Position-by-position notes on a minibinder against an FkbM-domain methyltransferase

The starting design is a 70-residue minibinder aimed at the methyltransferase FkbM domain-containing protein from Panagrolaimus.

Target sequence: MGRYDEDKVFLPLKTTFNQSKCTWLTVGIGGDDDVEKAFKEKYPKCQIFGIEASPDQYANFEKYGTVIPYGVGVTSENVTLTVRKIERYHNETIKVFAFSELLDNFVKSRLVHYMTIDIEGFEFGILEALLPSKKLYKEGITLCQVSFKAS
Starting design: QDDDTVRVTLRFDLETGRYSILIENPSKSGDNSSLDDVFARFLPRLREGNIVIIDARLRDGKFYIDFRAV

A model of the two together, with the target as the first chain:
Amino acid sequence: MGRYDEDKVFLPLKTTFNQSKCTWLTVGIGGDDDVEKAFKEKYPKCQIFGIEASPDQYANFEKYGTVIPYGVGVTSENVTLTVRKIERYHNETIKVFAFSELLDNFVKSRLVHYMTIDIEGFEFGILEALLPSKKLYKEGITLCQVSFKAS
Amino acid sequence: QDDDTVRVTLRFDLETGRYSILIENPSKSGDNSSLDDVFARFLPRLREGNIVIIDARLRDGKFYIDFRAV
């Protein structure tokens, strides 16, 4: 009864027969892998990748997927961020990859069937760049379903 | 805070080449005005694309756009 009313971030694959090539990408694991675990149980042949620069935010993601331990941004660079670890804030320098380089180096495909984004401030920028005639679209990147929250 | 958060879903159908975008505010179901700020930020970027809008609707606090590349 409540299951159909739950907020799901993915829909069934209708148009693909090659489920061994199904790719899920979480951008920002954020210490919560409930959706990704449920997805893996339903589609066990899909490859699941999660981008998360902070090891304390991996949750149990490594048990069923691959963690990409970097940031994602418009260009590849080193970025100094204020991060929270165990109720404390401190500065860390992390390596950030341009989205296409991240796909090429870690996912090995520019076709992603499911994606969630939880990197505040970057969601609309990535979405816009995937639209026709924009940067990521011109680079041949295809995202079949992307879901995110924005304020 | 939480009542200002929207969920955005983009879909691209590999067979038809069509895009659909759904925007909704789960905390304010049926409240269309909760989407105004998102439209102001997103719609100009969408219109800069080389697209043909197939359908656009706002109902029950949900806004969706179907479009394709030119």

The binder sat with its first strand alongside the target strand running from Gln145 to Ala150. Backbone hydrogen bonds tied binder Val6, Val8, Leu10 and Phe12 to target Ala150, Phe148, Val146 and Cys144. The binder's first helix lay over a target helix, with Val38 and Phe42 against Phe124, Phe42 also on Leu127, and Arg45 beside Glu128. Binder Tyr19, Ile51 and Ala69 rested on target Pro132. Charge pairs joined binder Arg7 to target Asp7 and binder Glu48 to target Lys134.

Structures and binding changes alike come from a computational model; nobody measured them. Each variant below was compared with the reference, meaning the best design so far, and replaced it only if predicted to bind better.

1. V38F swapped a helix valine for phenylalanine. Val38 had packed against target Phe124. Engagement of the target by the V38F variant was predicted to wane, so the reference stayed as it was. The model gave no trustworthy placement for Phe38, so its contacts can't be read. Possibly the larger ring was too bulky for the space valine had filled beside Phe124.

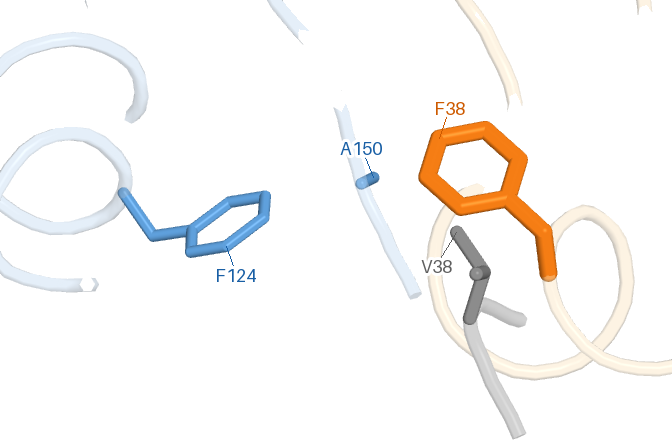
V38F, with the old side chain in gray, the new one in orange and target residues Phe124 and Ala150 in blue. Dashes in these pictures mark polar contacts in a single prediction; the discussion ignores those that don't recur across predictions.

2. R45E reversed the charge at a helix position. Arg45 had lain against target Glu128. The predicted binding call for R45E against the target was a loss, and the arginine was kept. Glu45 could not be placed reliably, but a second acid near Glu128 would be expected to repel it, where arginine could attract it.

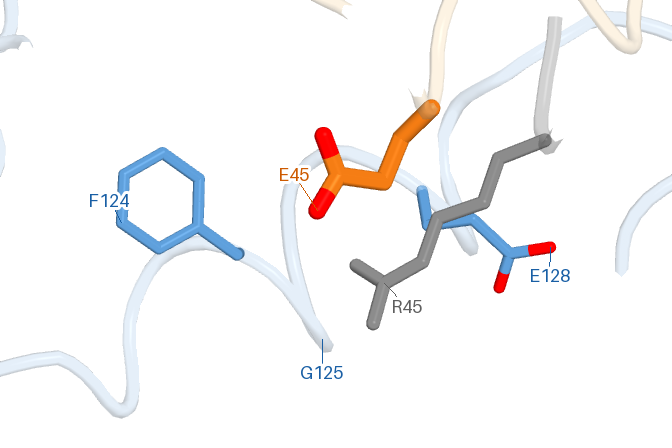
R45E, shown with target residues Phe124, Gly125 and Glu128.

3. R41A trimmed a long, charged helix side chain to a methyl group. Arg41 had only grazed target Phe124 and Ser151. The R41A variant was predicted to bind the target about equally well, and the reference was retained. No dependable position emerged for Ala41. The slight contacts of the old arginine probably left little to lose.

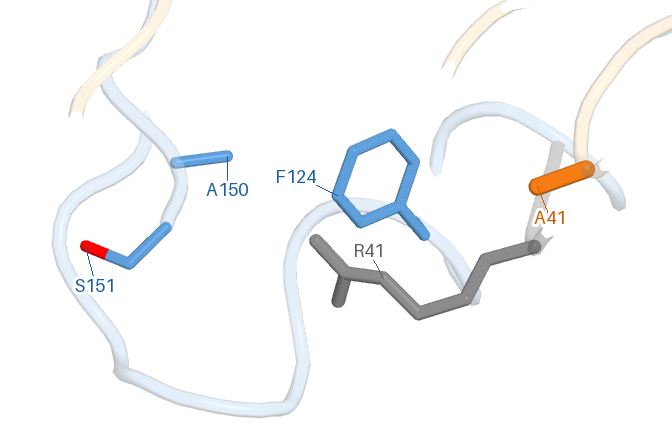
R41A, shown with target residues Phe124, Ala150 and Ser151.

4. E15R turned an acid into a base in the loop after strand 1. Glu15 had packed on target Thr15. Once E15R was introduced, the computed interaction between this binder and the target persisted essentially unaltered, so the glutamate remained. The model was unsure where Arg15 went. Both side chains are long and polar, which may be why this spot accepted either.

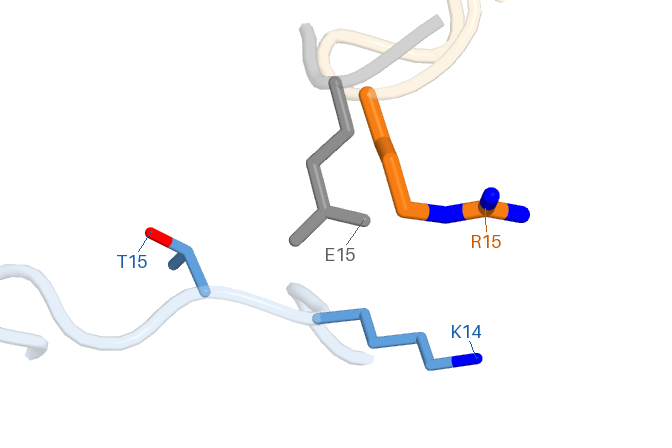
E15R, shown with target residues Lys14 and Thr15.

5. V8S put a small polar residue in the middle of strand 1. Val8 had packed on target Phe124 and Phe148, and its backbone had hydrogen-bonded to Phe148. V8S was predicted to make the binder bind the target worse, and the valine stayed. Ser8 had no reliable placement. Serine offers much less greasy surface to two phenylalanines, a likely part of the cost.

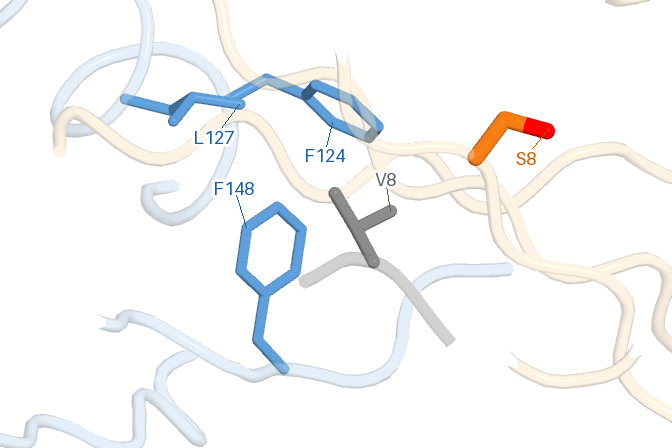
V8S, laid onto the earlier design's pose, with target residues Phe124, Leu127 and Phe148.

6. A69R placed a long charged side chain on strand 4. Ala69 had rested on target Pro132. For the A69R variant, the interface with the target was predicted to bind worse, and the alanine was kept. Arg69's position was not resolved with confidence. Its size and charge probably suited the close, nonpolar contact with Pro132 poorly.

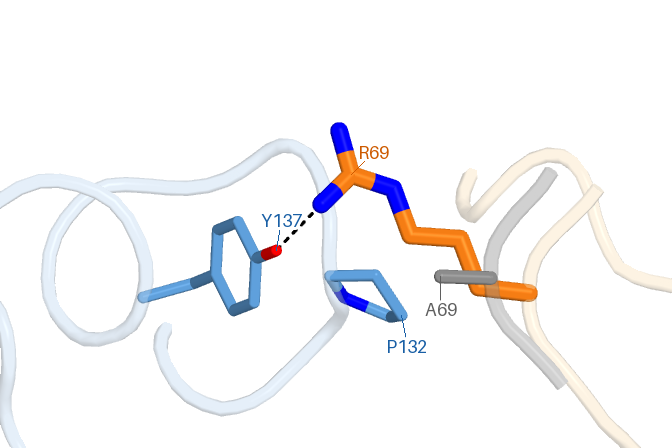
A69R, shown with target residues Pro132 and Tyr137.

7. D13S and R45E were made together. Asp13, at the end of strand 1, had no lasting contact with the target, while Arg45 had again lain against target Glu128. Engagement of the target by the D13S, R45E variant was predicted to wane, and neither replacement was carried forward. Neither new side chain was placed reliably. R45E had already been predicted to weaken binding by itself, and like charges near Glu128 remain the plausible reason; what D13S contributed can't be separated.

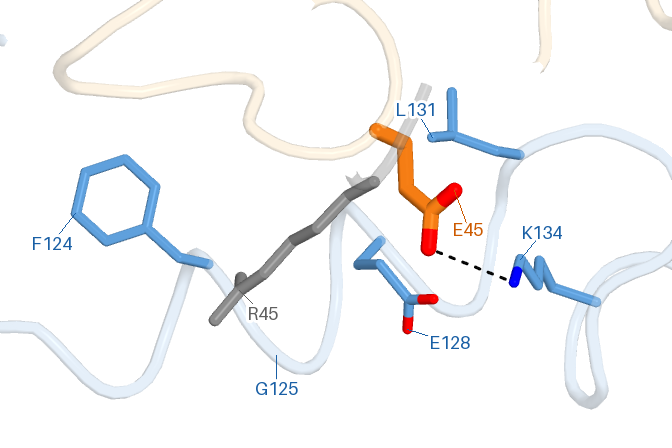
R45E from the paired variant, shown with target residues Phe124, Gly125, Glu128, Leu131 and Lys134.

8. P26L replaced a loop proline with leucine. Pro26 had made no steady contact with the target. The predicted binding call for P26L against the target was a large gain, and it became the new reference. Leu26 now packed on target Lys149, probably against the nonpolar part of that long side chain. Elsewhere, binder Arg7 reached target Val9, Glu15 hydrogen-bonded to Thr16, and Phe67 moved from Leu131 to Pro132.

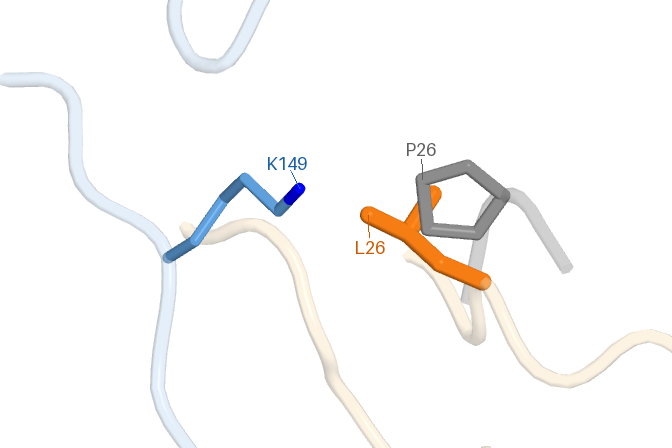
P26L, shown with target residue Lys149.

9. F42K and A69L were made together on the P26L reference. Phe42 had packed on target Phe124 and Leu127, and Ala69 on Pro132. The F42K, A69L variant was predicted to bind the target far worse, and both were dropped. Neither new residue had a dependable position. A charged lysine facing Phe124 and Leu127 looks unfavorable, but the pair doesn't show which replacement did the damage.

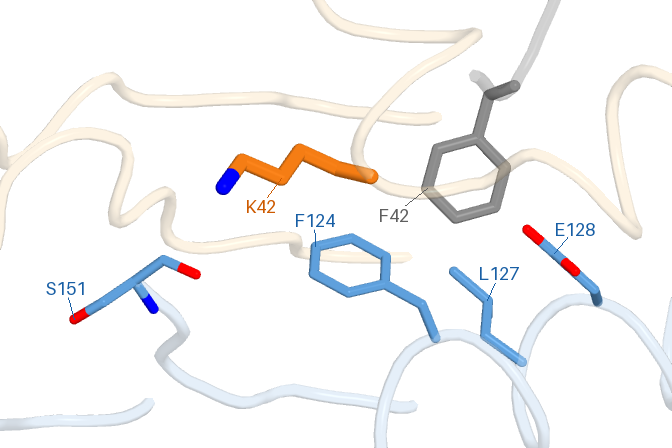
F42K, laid onto the earlier design's pose, with target residues Phe124, Leu127, Glu128 and Ser151.

10. R11M removed a positive charge from strand 1. Arg11 had packed on target Leu11 and Gln145. Once R11M was introduced, the predicted interaction between this binder and the target held about level, so the arginine stayed. Met11 packed on the same two residues, which fits the result. Around it, binder Asp13 lost a salt bridge with target Lys14 and Glu15 its hydrogen bond to Thr16, while Thr9 gained contact with Ser147.

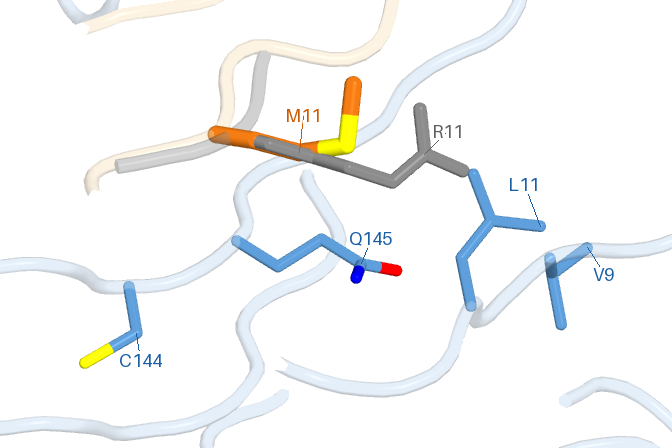
R11M, shown with target residues Val9, Leu11, Cys144 and Gln145.

11. E15F tried an aromatic residue in the loop. In this reference, Glu15 had hydrogen-bonded to target Thr16. E15F was predicted to make the binder bind the target far worse, and the glutamate was retained. Phe15 could not be placed with confidence. Phenylalanine's side chain cannot form that hydrogen bond, and its bulky ring may suit this polar stretch badly.

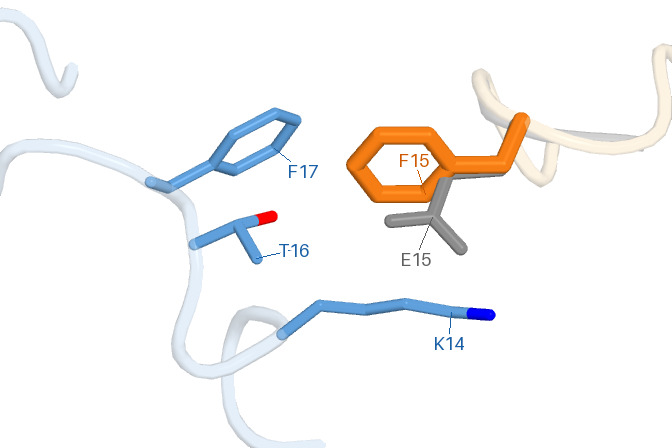
E15F, shown with target residues Lys14, Thr16 and Phe17.

12. I21V shortened a strand 2 side chain by one carbon. Ile21 had made only marginal contact with target Leu131. For the I21V variant, the interface with the target was predicted to bind far worse, and the isoleucine was kept. Val21 had no steady target contact, the whole pose shifted, and binder Leu10 and Phe67 lost their packing on Val146 and Pro132. The small direct change doesn't explain so large a drop.

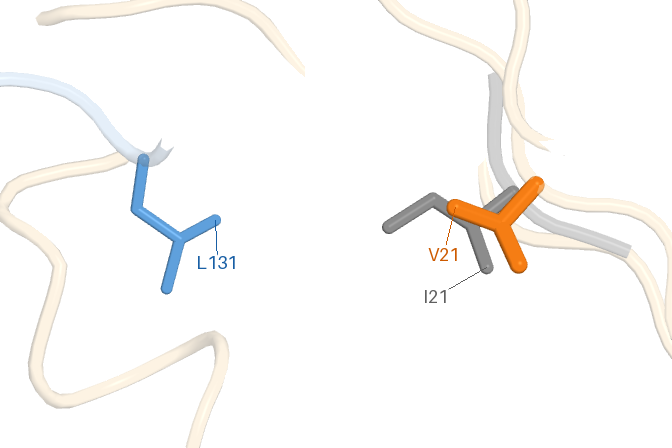
I21V, shown with target residue Leu131.

13. L10A cut back a greasy side chain on strand 1. Leu10 had packed on target Leu127 and Val146, with a backbone hydrogen bond to Val146. Engagement of the target by the L10A variant was predicted to persist nearly unchanged, and the leucine remained. Ala10 lost the packing but kept the backbone bond. New contacts from binder Asp4 to target Lys149 and Ala150, plus a Thr5 backbone bond to Ala150, may have made up the difference.

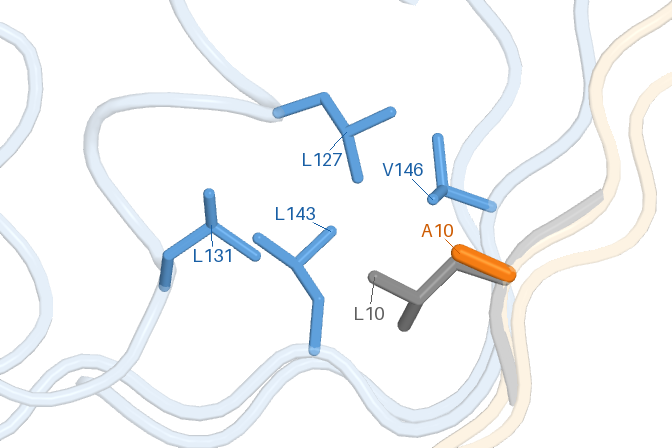
L10A, shown with target residues Leu127, Leu131, Leu143 and Val146.

14. R11D put an acid where Arg11 had packed on target Leu11 and Gln145. The predicted binding call for R11D against the target was a gain, and it joined P26L in the new reference. Asp11 packed on Lys14 and Gln145 and hydrogen-bonded to Gln145. Attraction between the acid and Lys14 is a reasonable explanation, since the neutral methionine tried here had brought no gain. Asp4 and Thr5 also picked up contacts with Ala150.

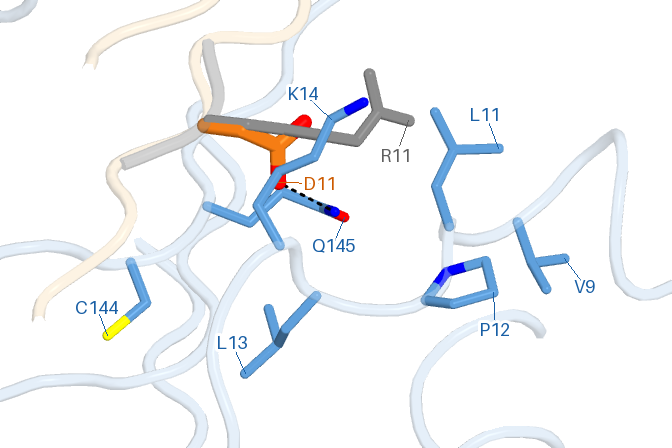
R11D, shown with target residues Val9, Leu11, Pro12, Leu13, Lys14, Cys144 and Gln145.

15. V8I lengthened the strand 1 valine by one carbon. Val8 had packed on target Phe124 and Phe148 and held a backbone hydrogen bond to Phe148. The V8I variant was predicted to bind the target far worse, and the valine stayed. Ile8 kept every one of those contacts, but the pose shifted and Asp4 and Thr5 lost theirs with Ala150. Perhaps the extra bulk pushed the strand; the local contacts alone don't account for the result.

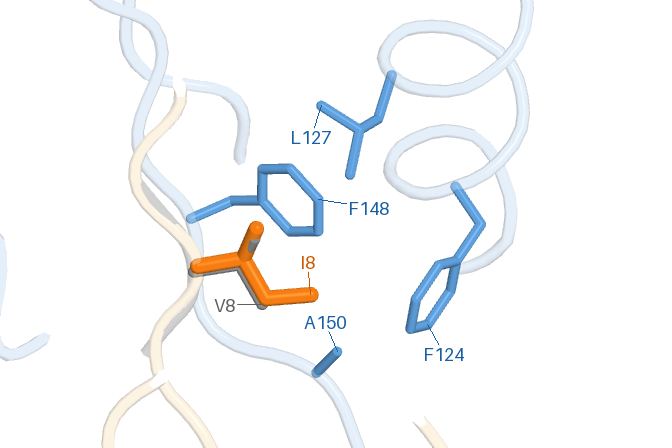
V8I, shown with target residues Phe124, Leu127, Phe148 and Ala150.

16. F12H exchanged one ring for a more polar one. Phe12 had packed on target Thr142, with a backbone hydrogen bond to Cys144. Once F12H was introduced, the interaction between this binder and the target was predicted to weaken greatly, and the phenylalanine was kept. His12 had no trustworthy placement. Its ring is smaller and more polar, so lost nonpolar packing is a likely factor.

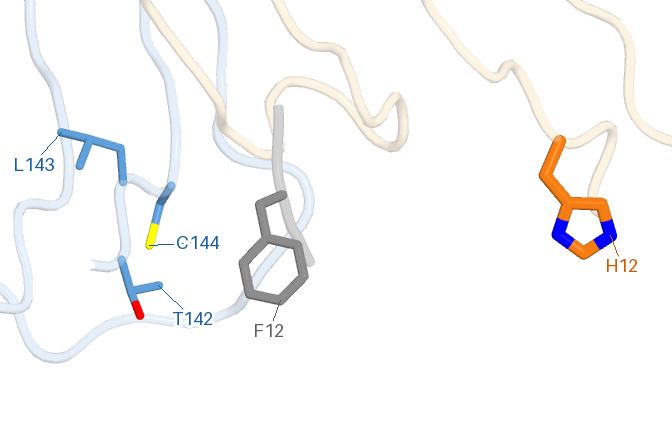
F12H, laid onto the earlier design's pose, with target residues Thr142, Leu143 and Cys144.

17. E15D and F42I were made together. Glu15 had hydrogen-bonded to target Thr16, and Phe42 had packed on Leu127. The pair was predicted to make the binder bind the target better, and both replacements entered the reference. Asp15 hydrogen-bonded to both the backbone and side chain of Thr16, and Ile42 packed on Phe124 and Leu127. Binder Arg41 and Arg45 also gained contact with Phe124, while Val8 lost its own. Polar contact in the loop and greasy contact on the helix both fit their surroundings, but the gain can't be divided between them.

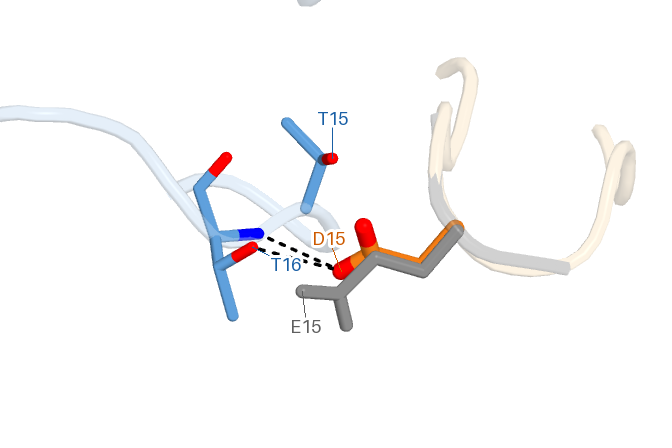
E15D, shown with target residues Thr15 and Thr16.

18. T5E introduced an acid near the start of strand 1. Thr5 had made only light contact with target Ala150. For the T5E variant, the interface with the target was predicted to bind about the same, and the threonine was kept. Glu5 touched Ala150 just as lightly, and binder Thr9 gained packing on Ser147. With so little contact before or after, a level result is unsurprising.

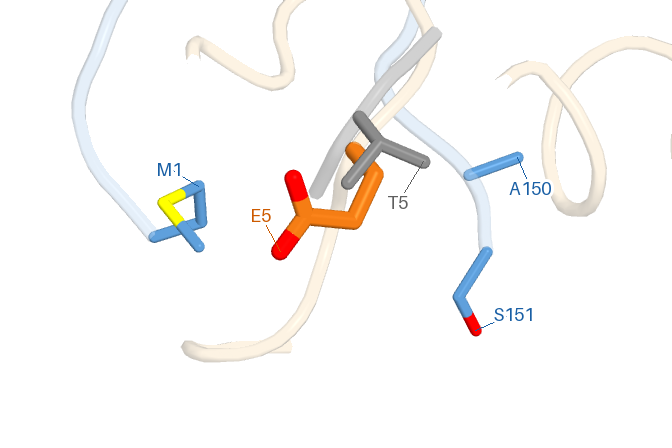
T5E, shown with target residues Met1, Ala150 and Ser151.

The last reference, carrying P26L, R11D, E15D and F42I, was the best overall, with predicted binding far better than the starting design's.

Final design: QDDDTVRVTLDFDLDTGRYSILIENLSKSGDNSSLDDVFARILPRLREGNIVIIDARLRDGKFYIDFRAV

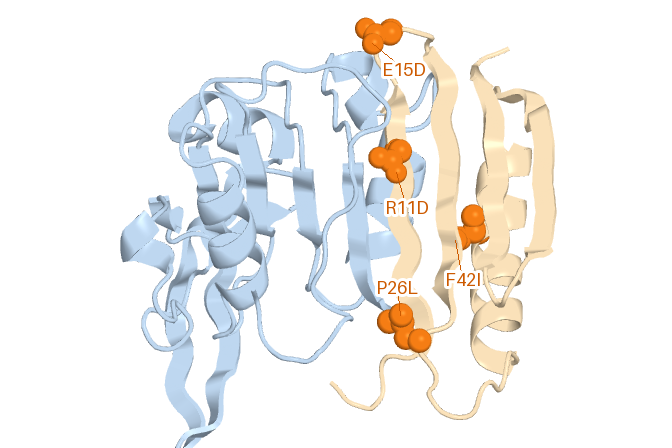
The whole final complex, with the target in pale blue, the binder in pale orange and the side chains that differ from the start as orange spheres.

What this target wants from a binder, as far as the predictions go, is a well-seated first strand. Backbone hydrogen bonds from positions 6, 8, 10 and 12 run along target Ala150 to Cys144. Position 8 favors valine itself: serine and isoleucine were both predicted to be worse. Position 12 favors phenylalanine over histidine. Position 10 tolerated alanine, so its backbone bond may matter more than its side chain, and position 5 tolerated glutamate.

Near target Lys14 and Thr16, the predictions favor acids. Aspartate at 11 has the clearer support, having been tested alone. Aspartate at 15 arrived with F42I, so its share is uncertain; arginine was tolerated there in the starting design, while phenylalanine looked very costly. Leucine at 26, beside Lys149, was a large predicted gain by itself.

On the helix, position 38 favors valine over bulkier phenylalanine, and position 45 favors a positive charge facing Glu128. Position 42 probably wants a greasy side chain against Phe124 and Leu127, though both of its replacements were tested in pairs. Position 41 accepted alanine in the starting design, but that was not retested after Arg41 gained contact with Phe124.

Against Pro132, a small residue at 69 looks safest: arginine was predicted to be worse, and leucine was tried only alongside F42K. Isoleucine at 21 is best left alone, even though its contacts don't show why. In general, the predictions advise against acids facing Glu128, polar residues in the greasy patches, and changes of bulk at the tightly seated positions 8 and 38.